# Fitting a minibinder to a mycobacterial polyketide cyclase

The surface this binder covers is mostly helical: a stretch of hydrophobic side chains with lysines and arginines toward either end and a small glycine-containing loop alongside. It belongs to a polyketide cyclase from Mycobacteriaceae, and the sequence shown may be a single domain of that protein. The binder is a helical miniprotein of 94 residues. All structures and binding outcomes here are computed predictions, not measurements.

Target sequence: MSNIRFQATTSATPEQFVEGLTDFGPGREQVFPNSADSYLEVHYLVPGRADVTEGSGGIWERLTYNWTDPTRVLLTTTDSNVFGGASGYVYTLTRQGDGTTHVDLEIVREGKNVRGKALAWMLGSVGKGSLRKAFNRSVRGIEARSGSVVPPSAN

Starting binder sequence: SDTAELVRLLQAPDDPRAVPRVPELAGRIYASFRREIAAATGESEDDVRDRAFIALVVLVQRAIQGGDPDAPVDPLELVRRAGPGVLAPFRGLL

Modelled complex:
Amino acid sequence: MSNIRFQATTSATPEQFVEGLTDFGPGREQVFPNSADSYLEVHYLVPGRADVTEGSGGIWERLTYNWTDPTRVLLTTTDSNVFGGASGYVYTLTRQGDGTTHVDLEIVREGKNVRGKALAWMLGSVGKGSLRKAFNRSVRGIEARSGSVVPPSAN
Amino acid sequence: SDTAELVRLLQAPDDPRAVPRVPELAGRIYASFRREIAAATGESEDDVRDRAFIALVVLVQRAIQGGDPDAPVDPLELVRRAGPGVLAPFRGLL
């Protein structure tokens, strides 16, 4: 069992961040490399909820996304070749007084087999620093895409 | 070798001895990859930590995908072959 918590601040609004996080269209892997285009399968997508399969490199998860409360996006691992049990992701988004958004990410990985236990250990130990950088990069990626959606041609 | 043993343990997932052994092996391989990459690039071991971790992840992915436990292992080659999609479980390590 591995429990990791990361925090970042972004100029994106909570709504913009959720839009980026829940964009399952082509090119998602540019922001979230754990979601390779060849693995990505959207089983359903409705307002505030999605059921997707994501993965790459022989490792995959089926995830239920819930953002009916857009300040708290819940990702539940419902099936995987390596993770099970309480595995999931919780994003908590808080608008700050200076107009920025605080992003809190909690990750739980529970290995259901030897491979999953190995991955959960690696990610929570020797890999934690690299995962923090990956999280920060995903936040910057969402932020950059949200900036490019508001064109300067409003001039 | 430590890499061959790790790959074999990951390919035989119902061996209960693998659970305590895998962290020990992974830790030693990670340390060895840091030393090897640092030596090859002239960088410090601290500066190559991310690449050493990427190499370890690729090794684990090879094991999951049925790779040969006895195949030679070069951590710089593993990093070069990683590509964005290979690192997906780690959410954008590139």

In the starting model, the binder's third helix lies against the hydrophobic stretch, where its F53 meets target M122, L123, V126, G127 and S130. Helices 1, 2 and 5 add contacts around it. Each mutant makes one edit to the parent, meaning the best design so far, and is judged against that parent.

## 1. G85D

Is G85D affinity-enhancing, affinity-reducing or affinity-neutral?

It is predicted to be affinity-neutral, so the parent stays. G85, in binder helix 5, only grazes target P33, while the aspartate forms a salt bridge with target R137. An exposed ion pair may gain little more than it costs to displace water from the charges.

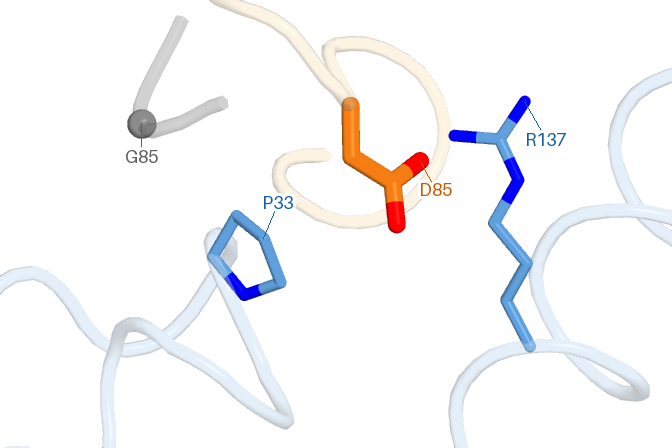
G85D near target P33 and R137, with the old residue in gray, the new one in orange and target residues in blue. The close-ups each come from a single predicted structure, whose polar contacts are dashed; the text follows the consensus of the predictions, so the two can differ.

## 2. G92M

Would the G92M mutant bind the target better or worse than the parent?

Neither: predicted binding is about the same, and the glycine is kept. G92 in helix 5 lies at the edge of contact with target R137. The methionine finds no lasting partner on the target, so its hydrophobic surface apparently goes unused.

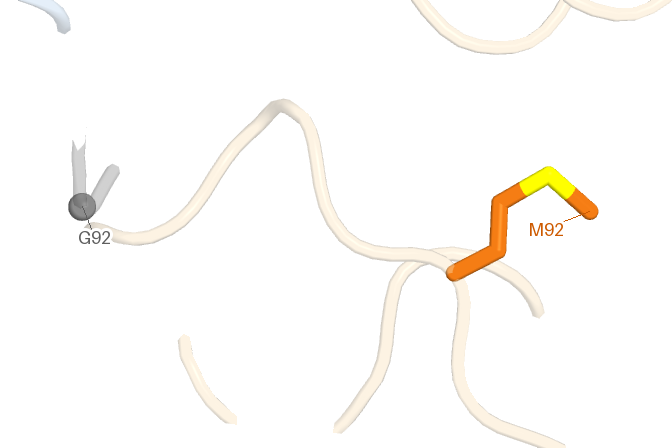
The binder's G92M edit, with no target residue near enough to be drawn.

## 3. L10K

Is L10K worth making in the binder?

Probably not; binding is predicted to fall sharply, and leucine stays. L10 in helix 1 rests against target R115 and makes a backbone hydrogen bond to it. The lysine mutant cannot be placed reliably on the target, plausibly because it brings a positive charge up to that arginine.

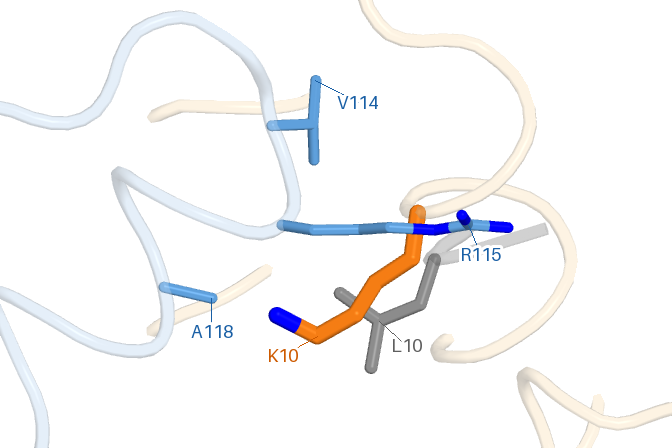
L10K with target V114, R115 and A118.

## 4. A26Y

How would you categorise A26Y: enhancing, reducing or neutral for affinity?

It is strongly affinity-reducing in the prediction and is dropped. The small A26 in helix 2 touches target W121, whereas the tyrosine mutant has no dependable bound arrangement. A large, rigid ring with a polar tip may not fit between this helix and the target.

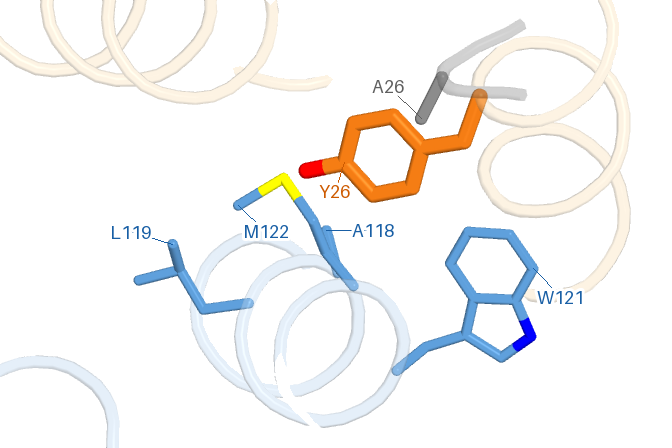
A26Y with target A118, L119, W121 and M122.

## 5. D50Q

Would D50Q bind better or worse than the parent?

Far worse, by prediction, so the parent is unchanged. D50 in helix 3 hydrogen-bonds to target S130 and lies against target K133, forming a salt bridge. With glutamine, the binder's placement becomes uncertain. An amide can still hydrogen-bond, which suggests that the lost charge or the extra length is responsible.

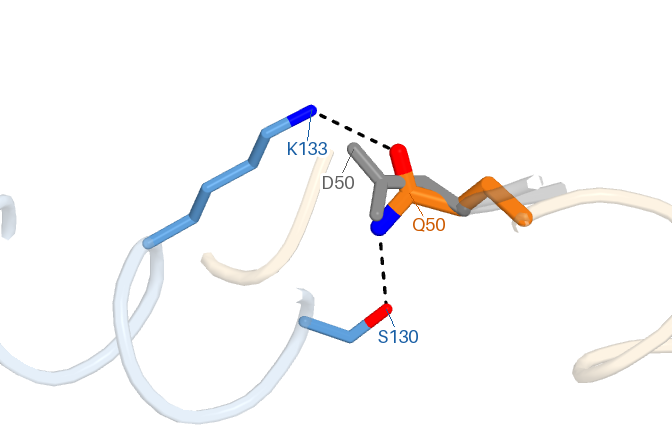
D50Q beside target S130 and K133.

## 6. D50I

What about D50I: is it worth it?

Probably not; a large loss of binding is predicted, and aspartate remains. Isoleucine's side chain can supply neither the hydrogen bond to target S130 nor the salt bridge to target K133, and no convincing complex emerges. Together with D50Q, this points to a need for a short acidic side chain.

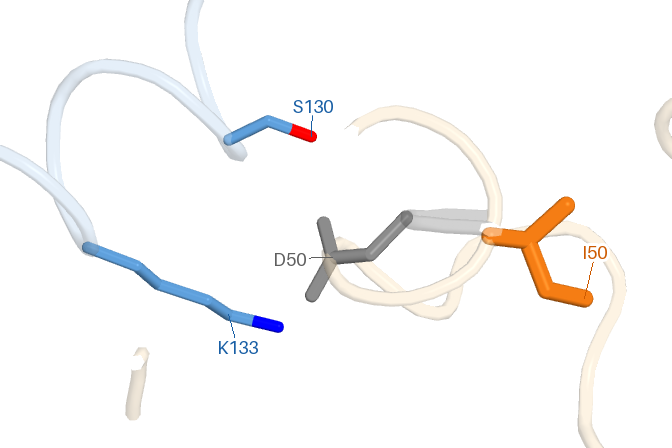
D50I beside target S130 and K133.

## 7. L56I

Does L56I enhance affinity, reduce it or leave it alone?

It greatly reduces predicted affinity and is set aside. L56 in helix 3 presses against target M122, but the isoleucine mutant lacks a well-defined docking position. Although the two residues are isomers, isoleucine branches next to the backbone, which may disturb either the helix or its fit against the methionine.

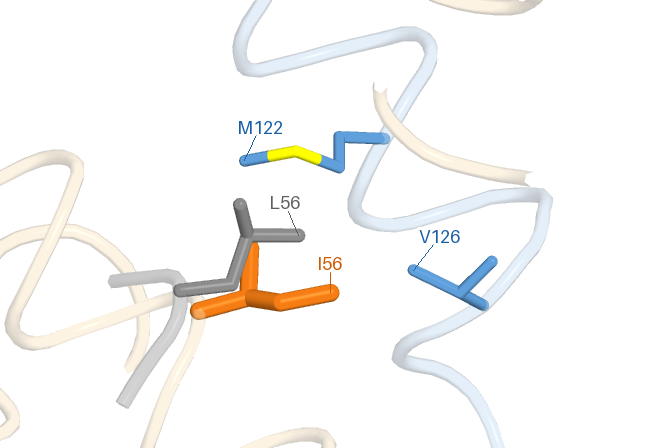
L56I with target M122 and V126.

## 8. G85Q

Would the G85Q mutant bind more or less tightly than the parent?

Neither; it is modelled as about the same, and G85 stays. Where glycine skims target P33, glutamine reaches target E29, P33 and S56, all only lightly. Given the similar result with aspartate, this helix 5 position seems peripheral and tolerant.

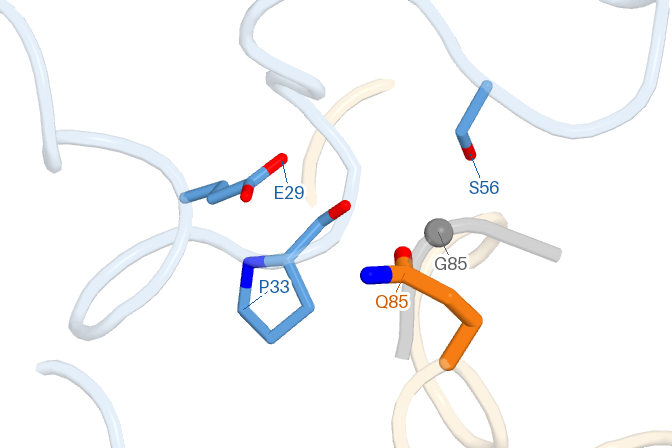
G85Q with target E29, P33 and S56.

## 9. I64Y

Would I64Y be a worthwhile edit?

Probably not; predicted binding drops steeply, and the parent stands. I64 in helix 3 nestles against target I59 and R115. The tyrosine mutant yields no trustworthy complex, perhaps because the ring is too bulky for the space beside those residues.

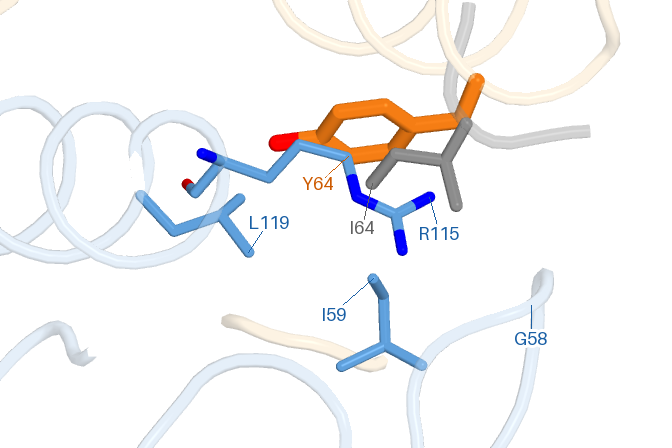
I64Y with target G58, I59, R115 and L119.

## 10. L93E

Is L93E affinity-enhancing, affinity-reducing or affinity-neutral?

It is predicted to be affinity-enhancing, and this mutant becomes the parent. L93 in helix 5 leans on target S130, while the glutamate makes only faint contact with target K133. An acid is chemically reasonable near lysine, but so slight a contact does not explain the gain. Removing leucine may matter more than what replaces it.

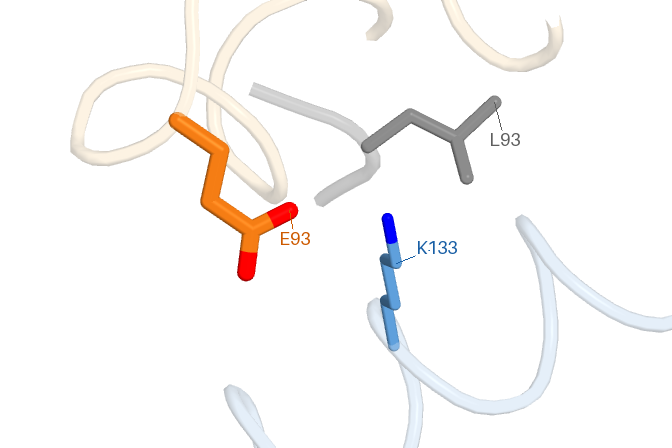
L93E near target K133.

## 11. A26L

Would A26L bind better or worse than the parent, which now carries E93?

Better, according to the prediction, and the edit is kept. Alanine reaches only target W121. Leucine contacts target A118, W121 and M122, and binder V57 also comes against M122. Leucine seems to fill a hydrophobic gap that alanine leaves open and that the larger, flatter tyrosine, tried in the earlier parent, could not fit.

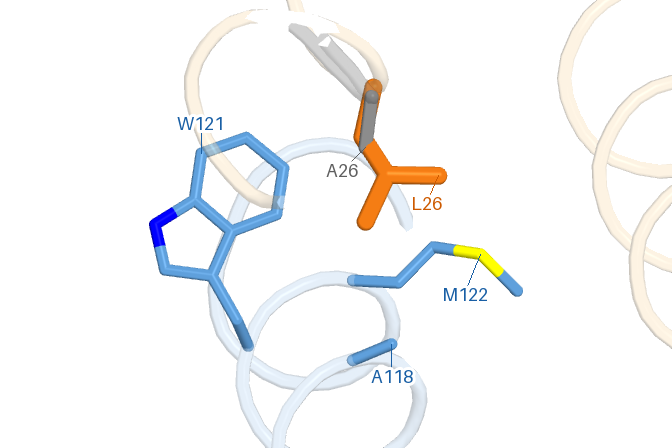
A26L with target A118, W121 and M122.

## 12. I64V

Consider I64V for the binder: is it worth it?

Probably not; binding is expected to weaken greatly, so I64 stays. Valine keeps the contact with target R115 but loses target I59, and binder P89 loses its backbone hydrogen bond to target R137. With both a smaller and a larger residue faring badly, this site appears to demand a close match in size.

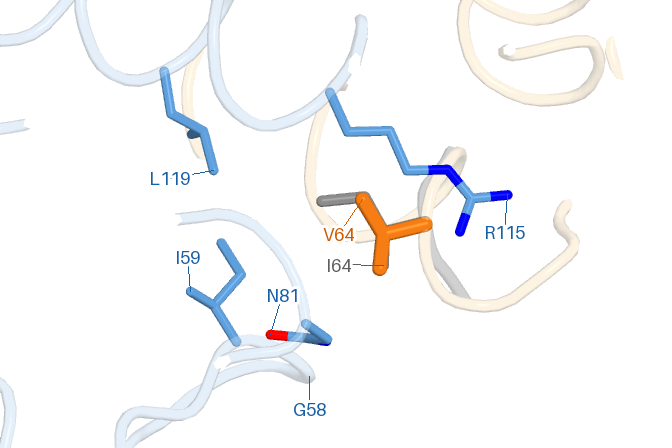
I64V with target G58, I59, N81, R115 and L119.

## 13. Q61E

Which describes Q61E: enhancing, reducing or neutral for affinity?

It is computed to be strongly affinity-reducing and is discarded. Q61 in helix 3 sits against target G57, which glutamate hardly reaches. Binder I64 also loses target I59, and binder Q65 loses target G58. Since the shape changes little, the likely cause is the new charge or the missing amide hydrogen-bond donor beside this loop.

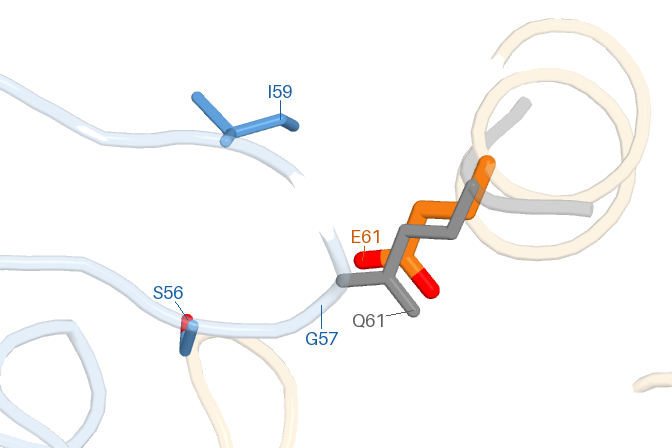
Q61E with target S56, G57 and I59.

## 14. R91E

Would the R91E mutant bind better or worse than the parent?

Worse, as modelled, so arginine is retained. R91 in helix 5 only brushes target R137, whereas glutamate forms a salt bridge with it and contacts target A134. However, the binder shifts: its P89 loses both target P33 and the backbone hydrogen bond to target R137, and its F90 leaves target S130. The new ion pair apparently does not repay those losses.

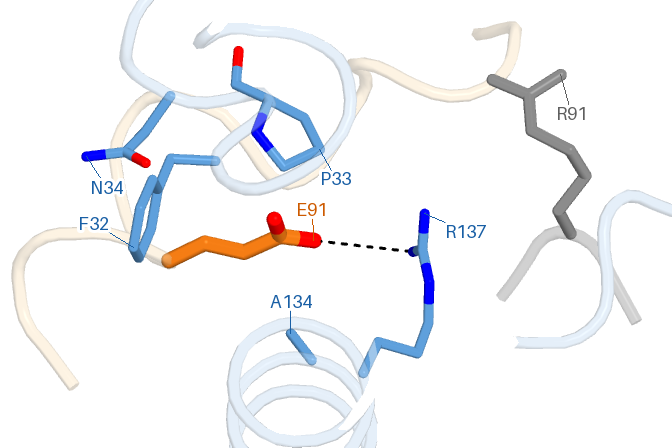
R91E with target F32, P33, N34, A134 and R137.

## 15. P23K

Is P23K worth making?

Probably, yes. A gain in binding is predicted, and the mutant becomes the parent. In helix 2, both proline and lysine lie against target W121. The new contacts arise elsewhere, between binder V19 and target V114 and between binder Q65 and target G57. Lysine's long chain may suit the tryptophan ring, or removing proline may let the helix settle better; this edit cannot separate the two.

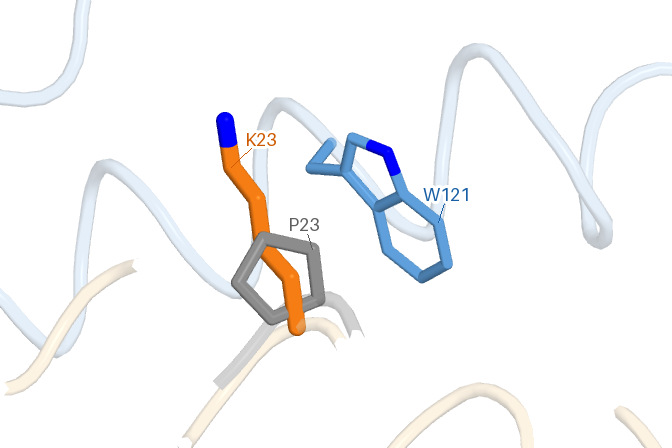
P23K beside target W121.

## 16. V22M

How would you categorise V22M: affinity-enhancing, affinity-reducing or affinity-neutral?

The prediction is affinity-neutral, and valine stays. V22 in helix 2 has marginal contact with target V114 and A118, and methionine engages both properly. The binder also moves, bringing its D14 against target V114 while its V57 and V60 lose target M122. The gains and losses seem to cancel.

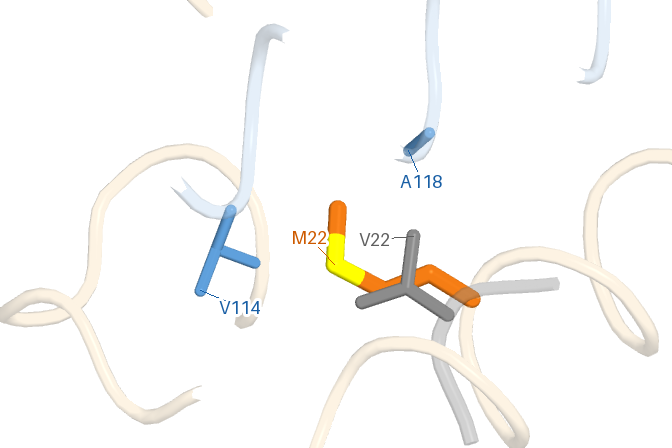
V22M with target V114 and A118.

## 17. E93A

Would E93A strengthen or weaken binding relative to the parent?

Neither; predicted binding is about the same, and E93 remains. In the current parent, this glutamate forms salt bridges with target K133 and R137. With alanine the binder shifts, the new residue lightly touches the target's N34, E61, F83 and Y89, and binder P89 loses its backbone hydrogen bond to target R137. The salt bridges appear dispensable, though the contacts do not show why these losses cost so little.

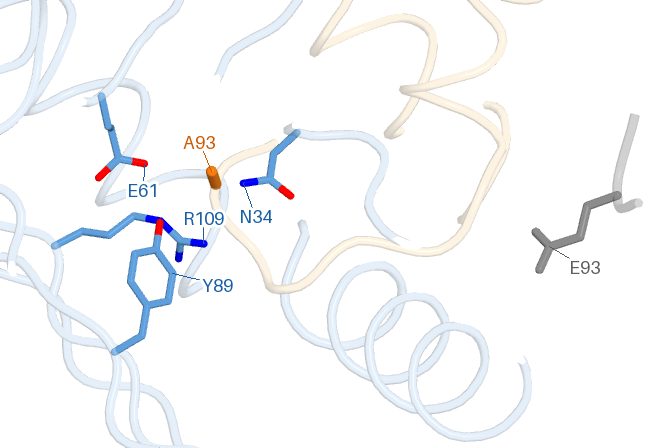
E93A with target N34, E61, Y89 and R109.

## 18. E93Y

And E93Y: is it worth it?

Not for binding; no real change is expected, so the parent is kept. Tyrosine gives up the salt bridges to target K133 and R137 and rests against R137 instead, as aromatic rings often do with arginine. Glutamate, alanine and tyrosine perform alike, which suggests that the earlier gain here owes more to losing leucine than to adding charge.

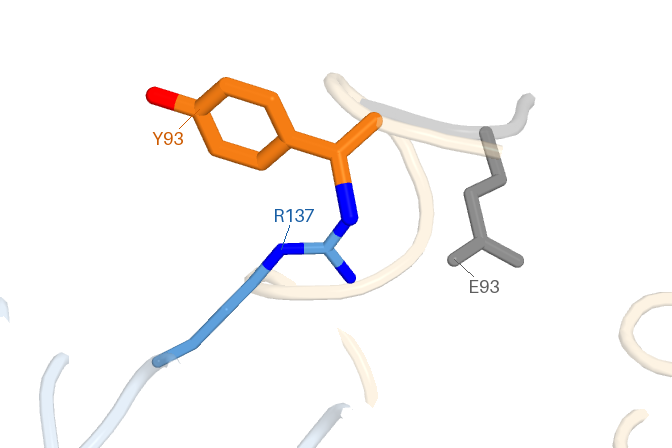
E93Y beside target R137.

## The resulting design

The best design overall is mutant 15, which combines L93E, A26L and P23K. It is predicted to bind far better than the starting design, and its interface is modelled with confidence.

Final binder sequence: SDTAELVRLLQAPDDPRAVPRVKELLGRIYASFRREIAAATGESEDDVRDRAFIALVVLVQRAIQGGDPDAPVDPLELVRRAGPGVLAPFRGEL

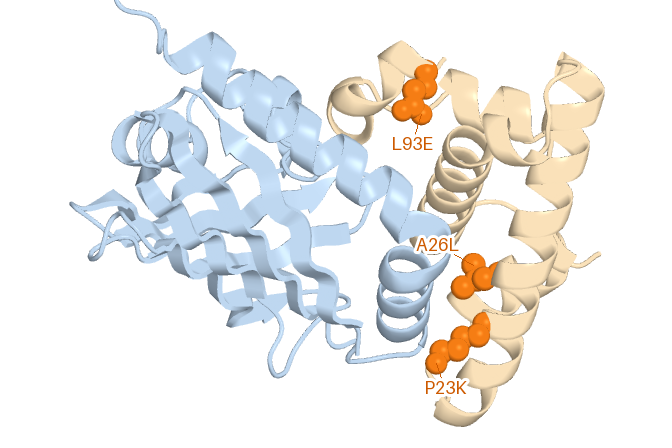
The whole final complex, with the target in pale blue, the binder in pale orange and the side chains introduced by P23K, A26L and L93E as orange spheres.

## What this target wants from a binder

The predictions favor closely fitted hydrophobic side chains over the target helix from A118 to V126. On the binder, that means leucine at 26 and 56, supported by Y30, F53, V57 and V60, whose roles are inferred from contacts alone. Lysine is favored over proline at binder position 23, against target W121.

Around this core, the predictions favor binder L10 against target R115, binder I64 against target I59 and R115, neutral binder Q61 at target G57, and the short, acidic binder D50 at target S130 and K133. In helix 5, P89 and F90 cover the target's P33, S130, A134 and R137, though neither is tested directly. Binder position 93 accepts glutamate, alanine or tyrosine, and the edits tried at 22, 85 and 92 make little difference.

The edits to avoid in the binder are tyrosine at 26 or 64, valine at 64, isoleucine at 56, lysine at 10, glutamate at 61 or 91, and neutral replacements for D50. Adding a salt bridge at the rim is no dependable route to stronger predicted binding. The models favor filling space beside the hydrophobic helix while preserving the contacts already in place.